Mutating a minibinder against a mycobacterial sensor kinase

The target was this sequence from a Mycobacterium two-component sensor kinase: MLEQVGLGPAVKQLAASTAQRSGIKISTDIDYPIRSGIDPIVFGVVRELLSNVVRHSGATTASVRLGITDEKCVLDVADDGVGVTGDTMARRLGEGHIGLASHRARVDAAGGVLVFLATPRGTHVCVELPLKR

The starting binder was an 80-residue helical design: MTIEEFKRAIEEAIKEIEESDDPYEAFQKTYPRLQELAARALEDDEDDPELRRALAREMIRLYREYMRIVRERKRERRRQ

Here is the predicted structure of the unmutated complex.
Amino acid sequence: MLEQVGLGPAVKQLAASTAQRSGIKISTDIDYPIRSGIDPIVFGVVRELLSNVVRHSGATTASVRLGITDEKCVLDVADDGVGVTGDTMARRLGEGHIGLASHRARVDAAGGVLVFLATPRGTHVCVELPLKR
Amino acid sequence: MTIEEFKRAIEEAIKEIEESDDPYEAFQKTYPRLQELAARALEDDEDDPELRRALAREMIRLYREYMRIVRERKRERRRQ
Repeated sequence: MLEQVGLGPAVKQLAASTAQRSGIKISTDIDYPIRSGIDPIVFGVVRELLSNVVRHSGATTASVRLGITDEKCVLDVADDGVGVTGDTMARRLGEGHIGLASHRARVDAAGGVLVFLATPRGTHVCVELPLKR
Repeated sequence: MTIEEFKRAIEEAIKEIEESDDPYEAFQKTYPRLQELAARALEDDEDDPELRRALAREMIRLYREYMRIVRERKRERRRQ
């Protein structure tokens, strides 16, 4: 699928199927009309983040934004579920938050960055990855 | 708190990490405080996705600069 339709349509389809299975309203804002060598990394991150929204957040809504800015892929996944405090987030990052730690390592190895933004309501994960062939 | 005030806090955190003898320890002290500041800014402006994204991009900038500092110090140690 990813190789056949590209990352943008694949993420849109993943968000739609996740919403149907879970009952969570998932909005998408996707503007990624290219193919890049980082696409499998980004798709894996989106899949893990949406899985976490379904399993762990108690969210009723989530959003996925995928675009290109300054020759970088920019991904934002946010939900309205349970949030975490800044102290708790820092501890979990230091302790290797298992599900995201492996994806962050893949993002880091590709020259990108993955961060959480702890919020009073929900979670926001932001990823930037430089585009490559 | 405004995005400009948060950007200044990020700049100060980057300086603290760069001037520290132990950038990992400095990062571990400053990152949770910045997360708390970001959370407070969002309490004032609930459901502002542009502010949320701007704050997240600043946290990305901090992490990227932290990694640059760590890598630069590793290269310096190898040259000794």

The site centered on the target's strands, where Val113, Val115, Leu117 and Cys126 formed a hydrophobic patch bordered by Arg65, Asp76, Asp108 and Glu128. The binder's third helix laid Ala56, Ile60 and Tyr63 across this patch, while Gln35 on its second helix hydrogen-bonded to the target backbone at Phe116 and Ala118. All structures and outcomes here were computed rather than measured.

In the first trial, swapping Met67Gln into the starting design barely altered predicted binding. The third-helix methionine had no stable contact, and glutamine only grazed target Asp108 and Val113. The starting design remained the parent sequence.

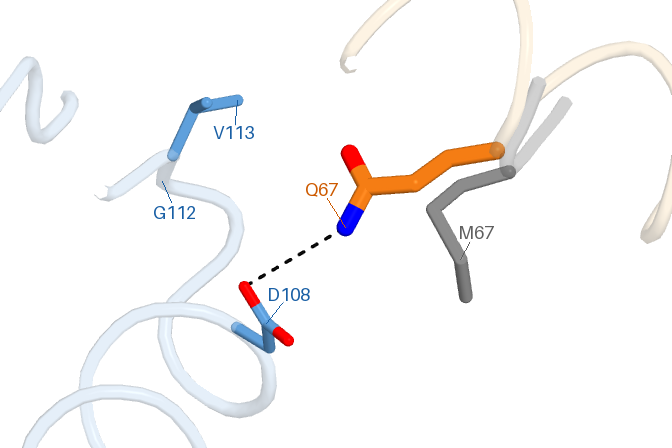
Met67Gln near target Asp108, Gly112 and Val113, with the old side chain gray, the new one orange and target residues blue. The close-ups each come from a single predicted structure, whose polar contacts are dashed; the text goes by what most predictions agree on, which may be fewer bonds.

After Tyr31Lys and Ala39Lys, both in the second helix, predicted binding improved. Position 31 gave up a faint touch on target Val115 and Phe116, while Lys39 lay against target Thr119 and Pro120, where alanine had scarcely reached the surface. The longer side chain may have helped, though neither mutation was tested alone. Both were carried forward.

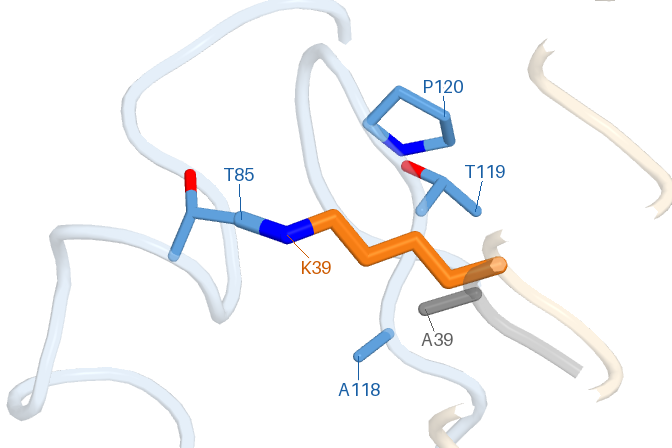
Ala39Lys beside target Ala118, Thr119 and Pro120.

Gln35Asn and Arg53Asp, placed in this parent sequence, were unfavorable to modelled binding and were dropped. Asn35 kept the backbone hydrogen bonds, and Asp53 on the third helix replaced a like-charge encounter with target Arg65 by a salt bridge. However, binder Glu50 and Arg57 lost their bridges to target Arg65 and Asp76, respectively, perhaps outweighing that gain.

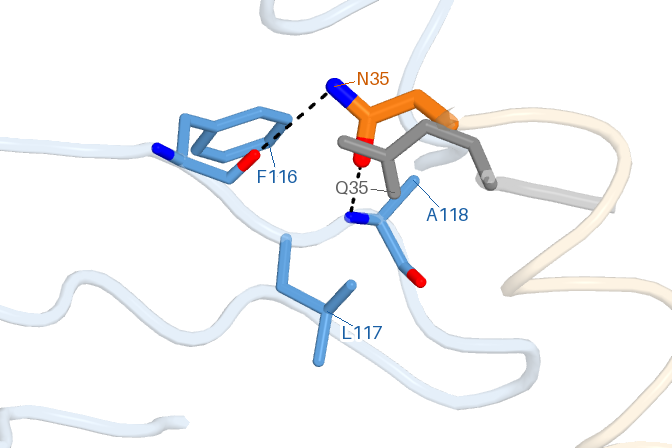
Gln35Asn beside target Phe116, Leu117 and Ala118.

Arg53Glu with Ile60Lys was predicted to make the binder far less potent, and the pair was discarded. The variant could not be placed reliably on the target. Ile60 had rested on target Val113, Val115, Cys126 and Glu128, so burying a charge in this largely nonpolar spot was a plausible cost, though Glu53 may have contributed.

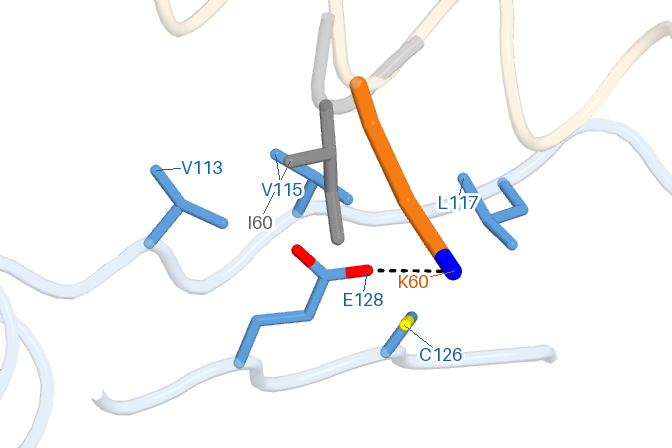
Ile60Lys among target Val113, Val115, Cys126 and Glu128.

Introduced into the third helix, Ala56Tyr and Arg64Tyr were a large setback for computed binding, leaving no trustworthy complex. Ala56 had sat against target Cys126, possibly with too little room for an aromatic ring, and Arg64 had formed a salt bridge with target Glu128. Neither mutation was kept.

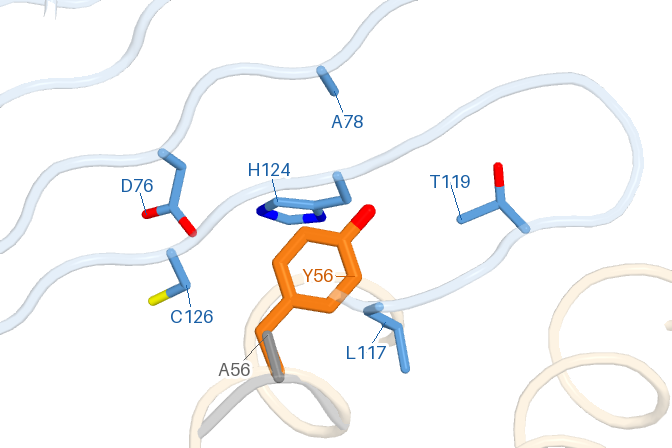
Ala56Tyr, overlaid on the earlier pose, near target Leu117, His124 and Cys126.

Where Lys39Ile and Arg64Ser were made, predicted affinity was roughly preserved. Ile39 contacted target Ala118 and Thr119 instead of Thr119 and Pro120. Ser64 only brushed target Val113 and lost the bridge to Glu128, suggesting that this charge pair was dispensable. The parent sequence stayed as it was.

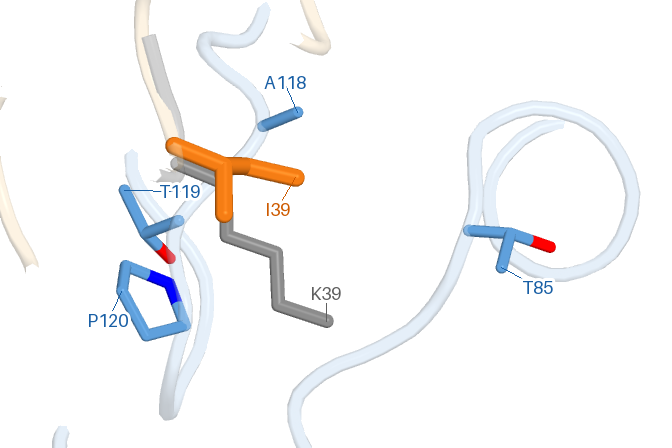
Lys39Ile beside target Ala118, Thr119 and Pro120.

Swapped into the parent sequence, Lys31Phe and Gln35Asn boosted predicted binding, and both were retained. Phe31 settled on target Val115, which lysine had left alone. The shorter amide at 35 kept its backbone hydrogen bonds and lay against target Ala118 as well as Leu117. Added nonpolar contact and a closer fit could each have contributed.

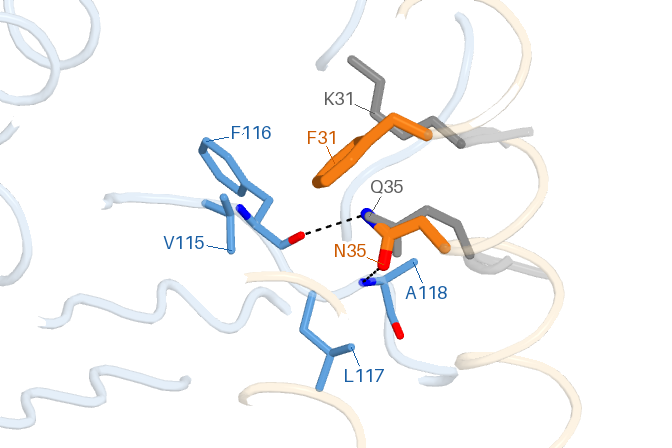
Lys31Phe and Gln35Asn along target Val115 through Ala118.

After Leu42Phe and Tyr63Leu, modelled binding was sharply reduced, and the pair was rejected. No dependable bound structure emerged. Leu42 on the second helix had covered target Thr119 and Pro120, and Tyr63 had covered target Val113 and Val115. Both replacements were hydrophobic, so shape probably mattered at one or both positions.

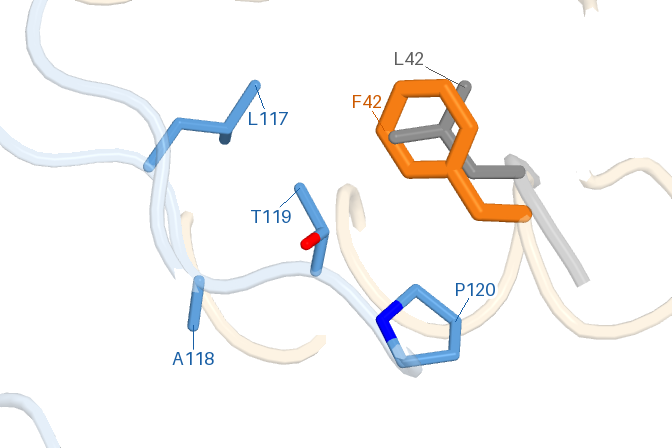
Leu42Phe near target Leu117, Thr119 and Pro120.

Phe31Met and Met59Gln appeared strongly unfavorable in the prediction, which gave no convincing placement, and neither was adopted. The first removed the ring from target Val115. The second put a polar amide where the third-helix methionine had lightly touched target Val115 and Leu117, conceivably disturbing the hydrophobic interface or the binder's own packing.

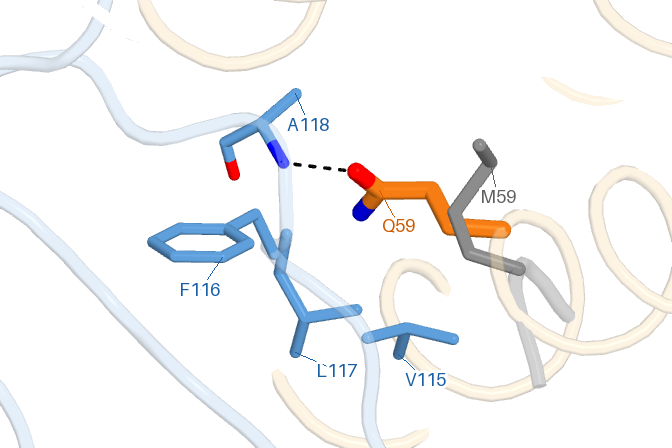
Met59Gln facing target Val115 and Leu117.

Lys39Gly and Leu55Lys left the binder far weaker in the calculations, without a reliable orientation, and were set aside. Glycine removed the side chain that had spanned target Ala118 to Pro120 and may have loosened the helix. Lys55 brought a charge to a third-helix position that had skimmed the target's hydrophobic Leu117.

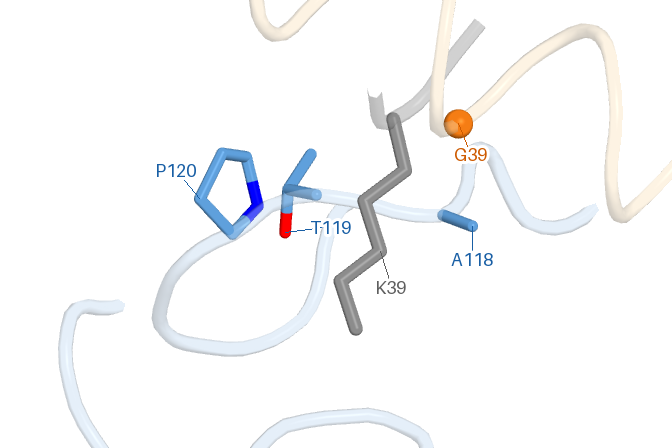
Lys39Gly, overlaid on the earlier pose, beside target Ala118, Thr119 and Pro120.

Introduced alone, Ala56Ile was an improvement for predicted binding and joined the parent sequence. Alanine had reached only target Cys126, whereas isoleucine also met Leu117 and His124. A branched aliphatic side chain apparently filled spare room over the strands. Elsewhere, binder Phe31 and Asn35 gained packing against target Phe116, and binder Asp47 against target Pro120.

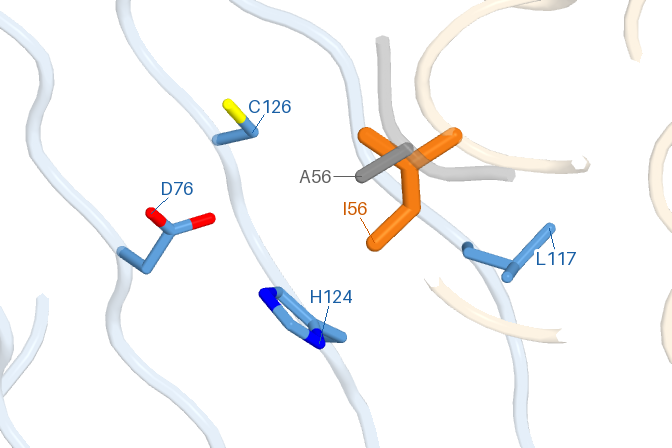
Ala56Ile among target Leu117, His124 and Cys126.

Where Ile56Asn and Met67Lys were made, computed affinity slipped, so the parent sequence stood. Asn56 hydrogen-bonded to the backbone of target Ala118 but left His124 and Cys126. Lys67 turned a glancing contact with target Asp108 into a salt bridge and bonded to the backbone of target Gly112. These polar gains seemingly failed to repay the lost packing.

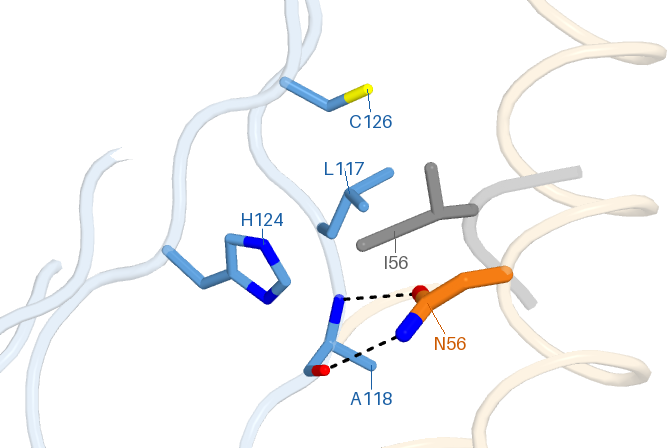
Ile56Asn near target Leu117, Ala118, His124 and Cys126.

Swapping in Leu42Glu and Arg52His severely impaired predicted binding, with no credible complex, and both were dropped. Leu42 had offered target Thr119 and Pro120 a nonpolar surface that a carboxylate would replace poorly. Arg52, on the third helix, had leaned on target Thr119 and hydrogen-bonded to His124, a reach histidine may have lacked.

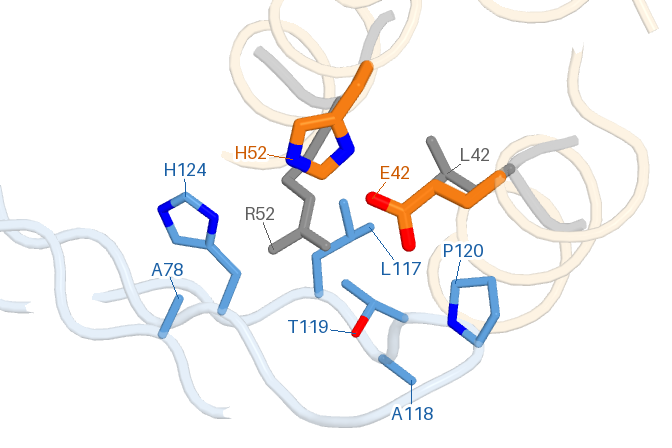
Leu42Glu and Arg52His, overlaid on the earlier pose, near target Thr119, Pro120 and His124.

After Asp47Ser, modelled binding was reduced, and aspartate stayed. In the loop between the binder's second and third helices, Asp47 had rested against target Pro120, while serine made no lasting contact. That loss, or a change in the loop's conformation, could explain the result.

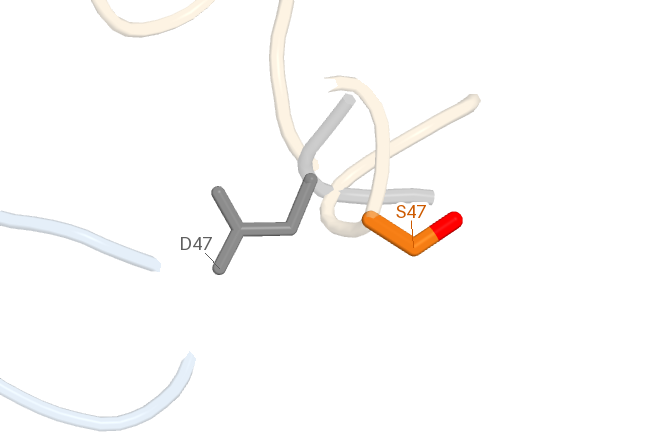
Asp47Ser, with the old binder overlaid on the new pose and no target residue near enough to draw.

Arg53Lys seemed inconsequential for predicted binding and was not carried forward. Arginine had paired with target Asp76 while lying close to the positive target Arg65, and lysine engaged neither. Losing an attraction and a repulsion together may have evened out.

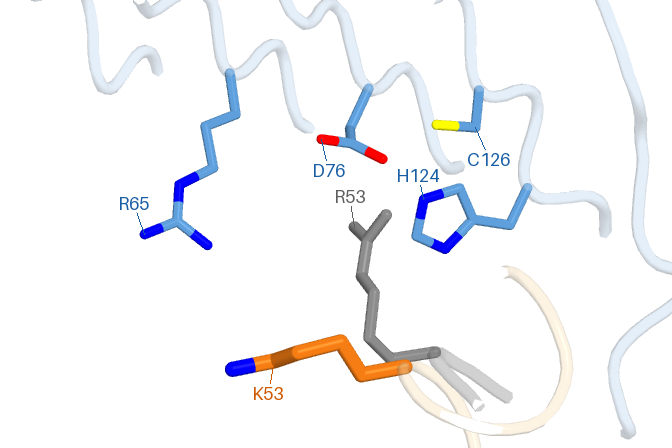
Arg53Lys near target Arg65 and Asp76.

Asp44Glu with Met67Gln was predicted to make the binder more potent, and both entered the parent sequence. Position 44, on the second helix, had no persistent target contact before or after. Gln67 hydrogen-bonded to target Asp108, which methionine had only grazed, and to the backbone of target Gly112. These bonds were absent in the first trial, so intervening mutations may have positioned the amide better, although a contribution from Glu44 could not be excluded.

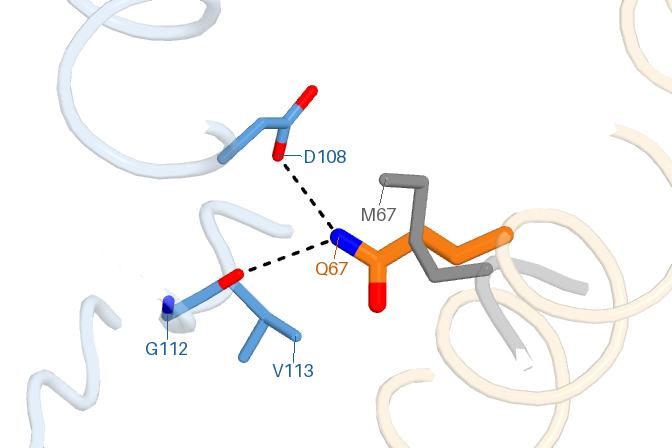
Met67Gln near target Asp108, Gly112 and Val113.

Introduced together, Arg53Tyr and Tyr63Lys were about neutral for computed binding, leaving the parent sequence unchanged. Tyr53 traded the salt bridge for packing against target Arg65, Asp76 and His124. Lys63 lost contact with target Arg104 but still covered Val113 and Val115, presumably through its aliphatic stem, and replaced tyrosine's hydrogen bond to target Asp108 with a salt bridge.

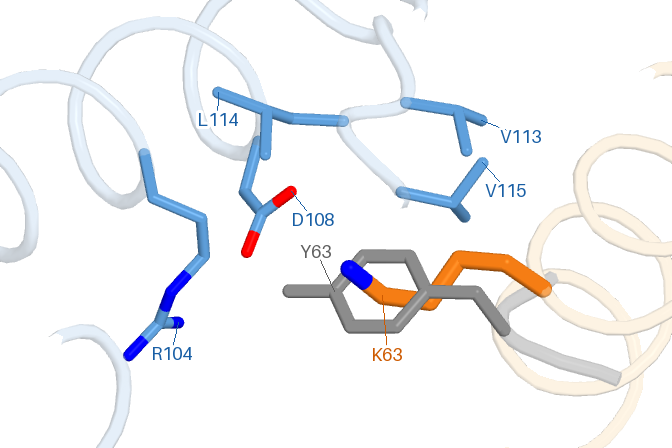
Tyr63Lys among target Arg104, Asp108, Val113 and Val115.

The best design carried Tyr31Phe, Gln35Asn, Ala39Lys, Asp44Glu, Ala56Ile and Met67Gln. It gave a confidently modelled interface and was predicted to bind far better than the start. Its sequence was: MTIEEFKRAIEEAIKEIEESDDPYEAFQKTFPRLNELAKRALEEDEDDPELRRALIREMIRLYREYQRIVRERKRERRRQ

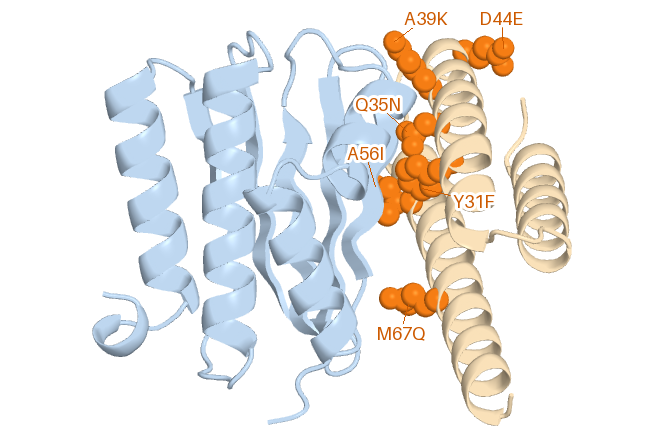
The final complex, with the target pale blue, the binder pale orange and side chains that differ from the start as orange spheres.

The predictions favored a binder with a hydrophobic center over the target's strands: isoleucine at 56, the clearest single gain, alongside Ile60, Leu55, Met59 and Phe31. They favored amides at binder positions 35 and 67, the first bonding to the target backbone at Phe116 and Ala118, the second to target Asp108 and Gly112. Binder position 63 suited a side chain with a nonpolar body and a tip able to engage target Asp108. Around target Thr119 and Pro120, the preferred binder had a substantial side chain at 39 and kept Leu42, Asp47 and Arg52.

Binder positions 53 and 64 tolerated some change, although both variants with an acid at 53 fared worse. The predictions also argued against charge at 42, 55 or 60, a polar amide at 56 or 59, aromatic bulk at 42 or 56, and glycine at 39. Each of those warnings came from paired mutations, so the responsible residue remained an inference.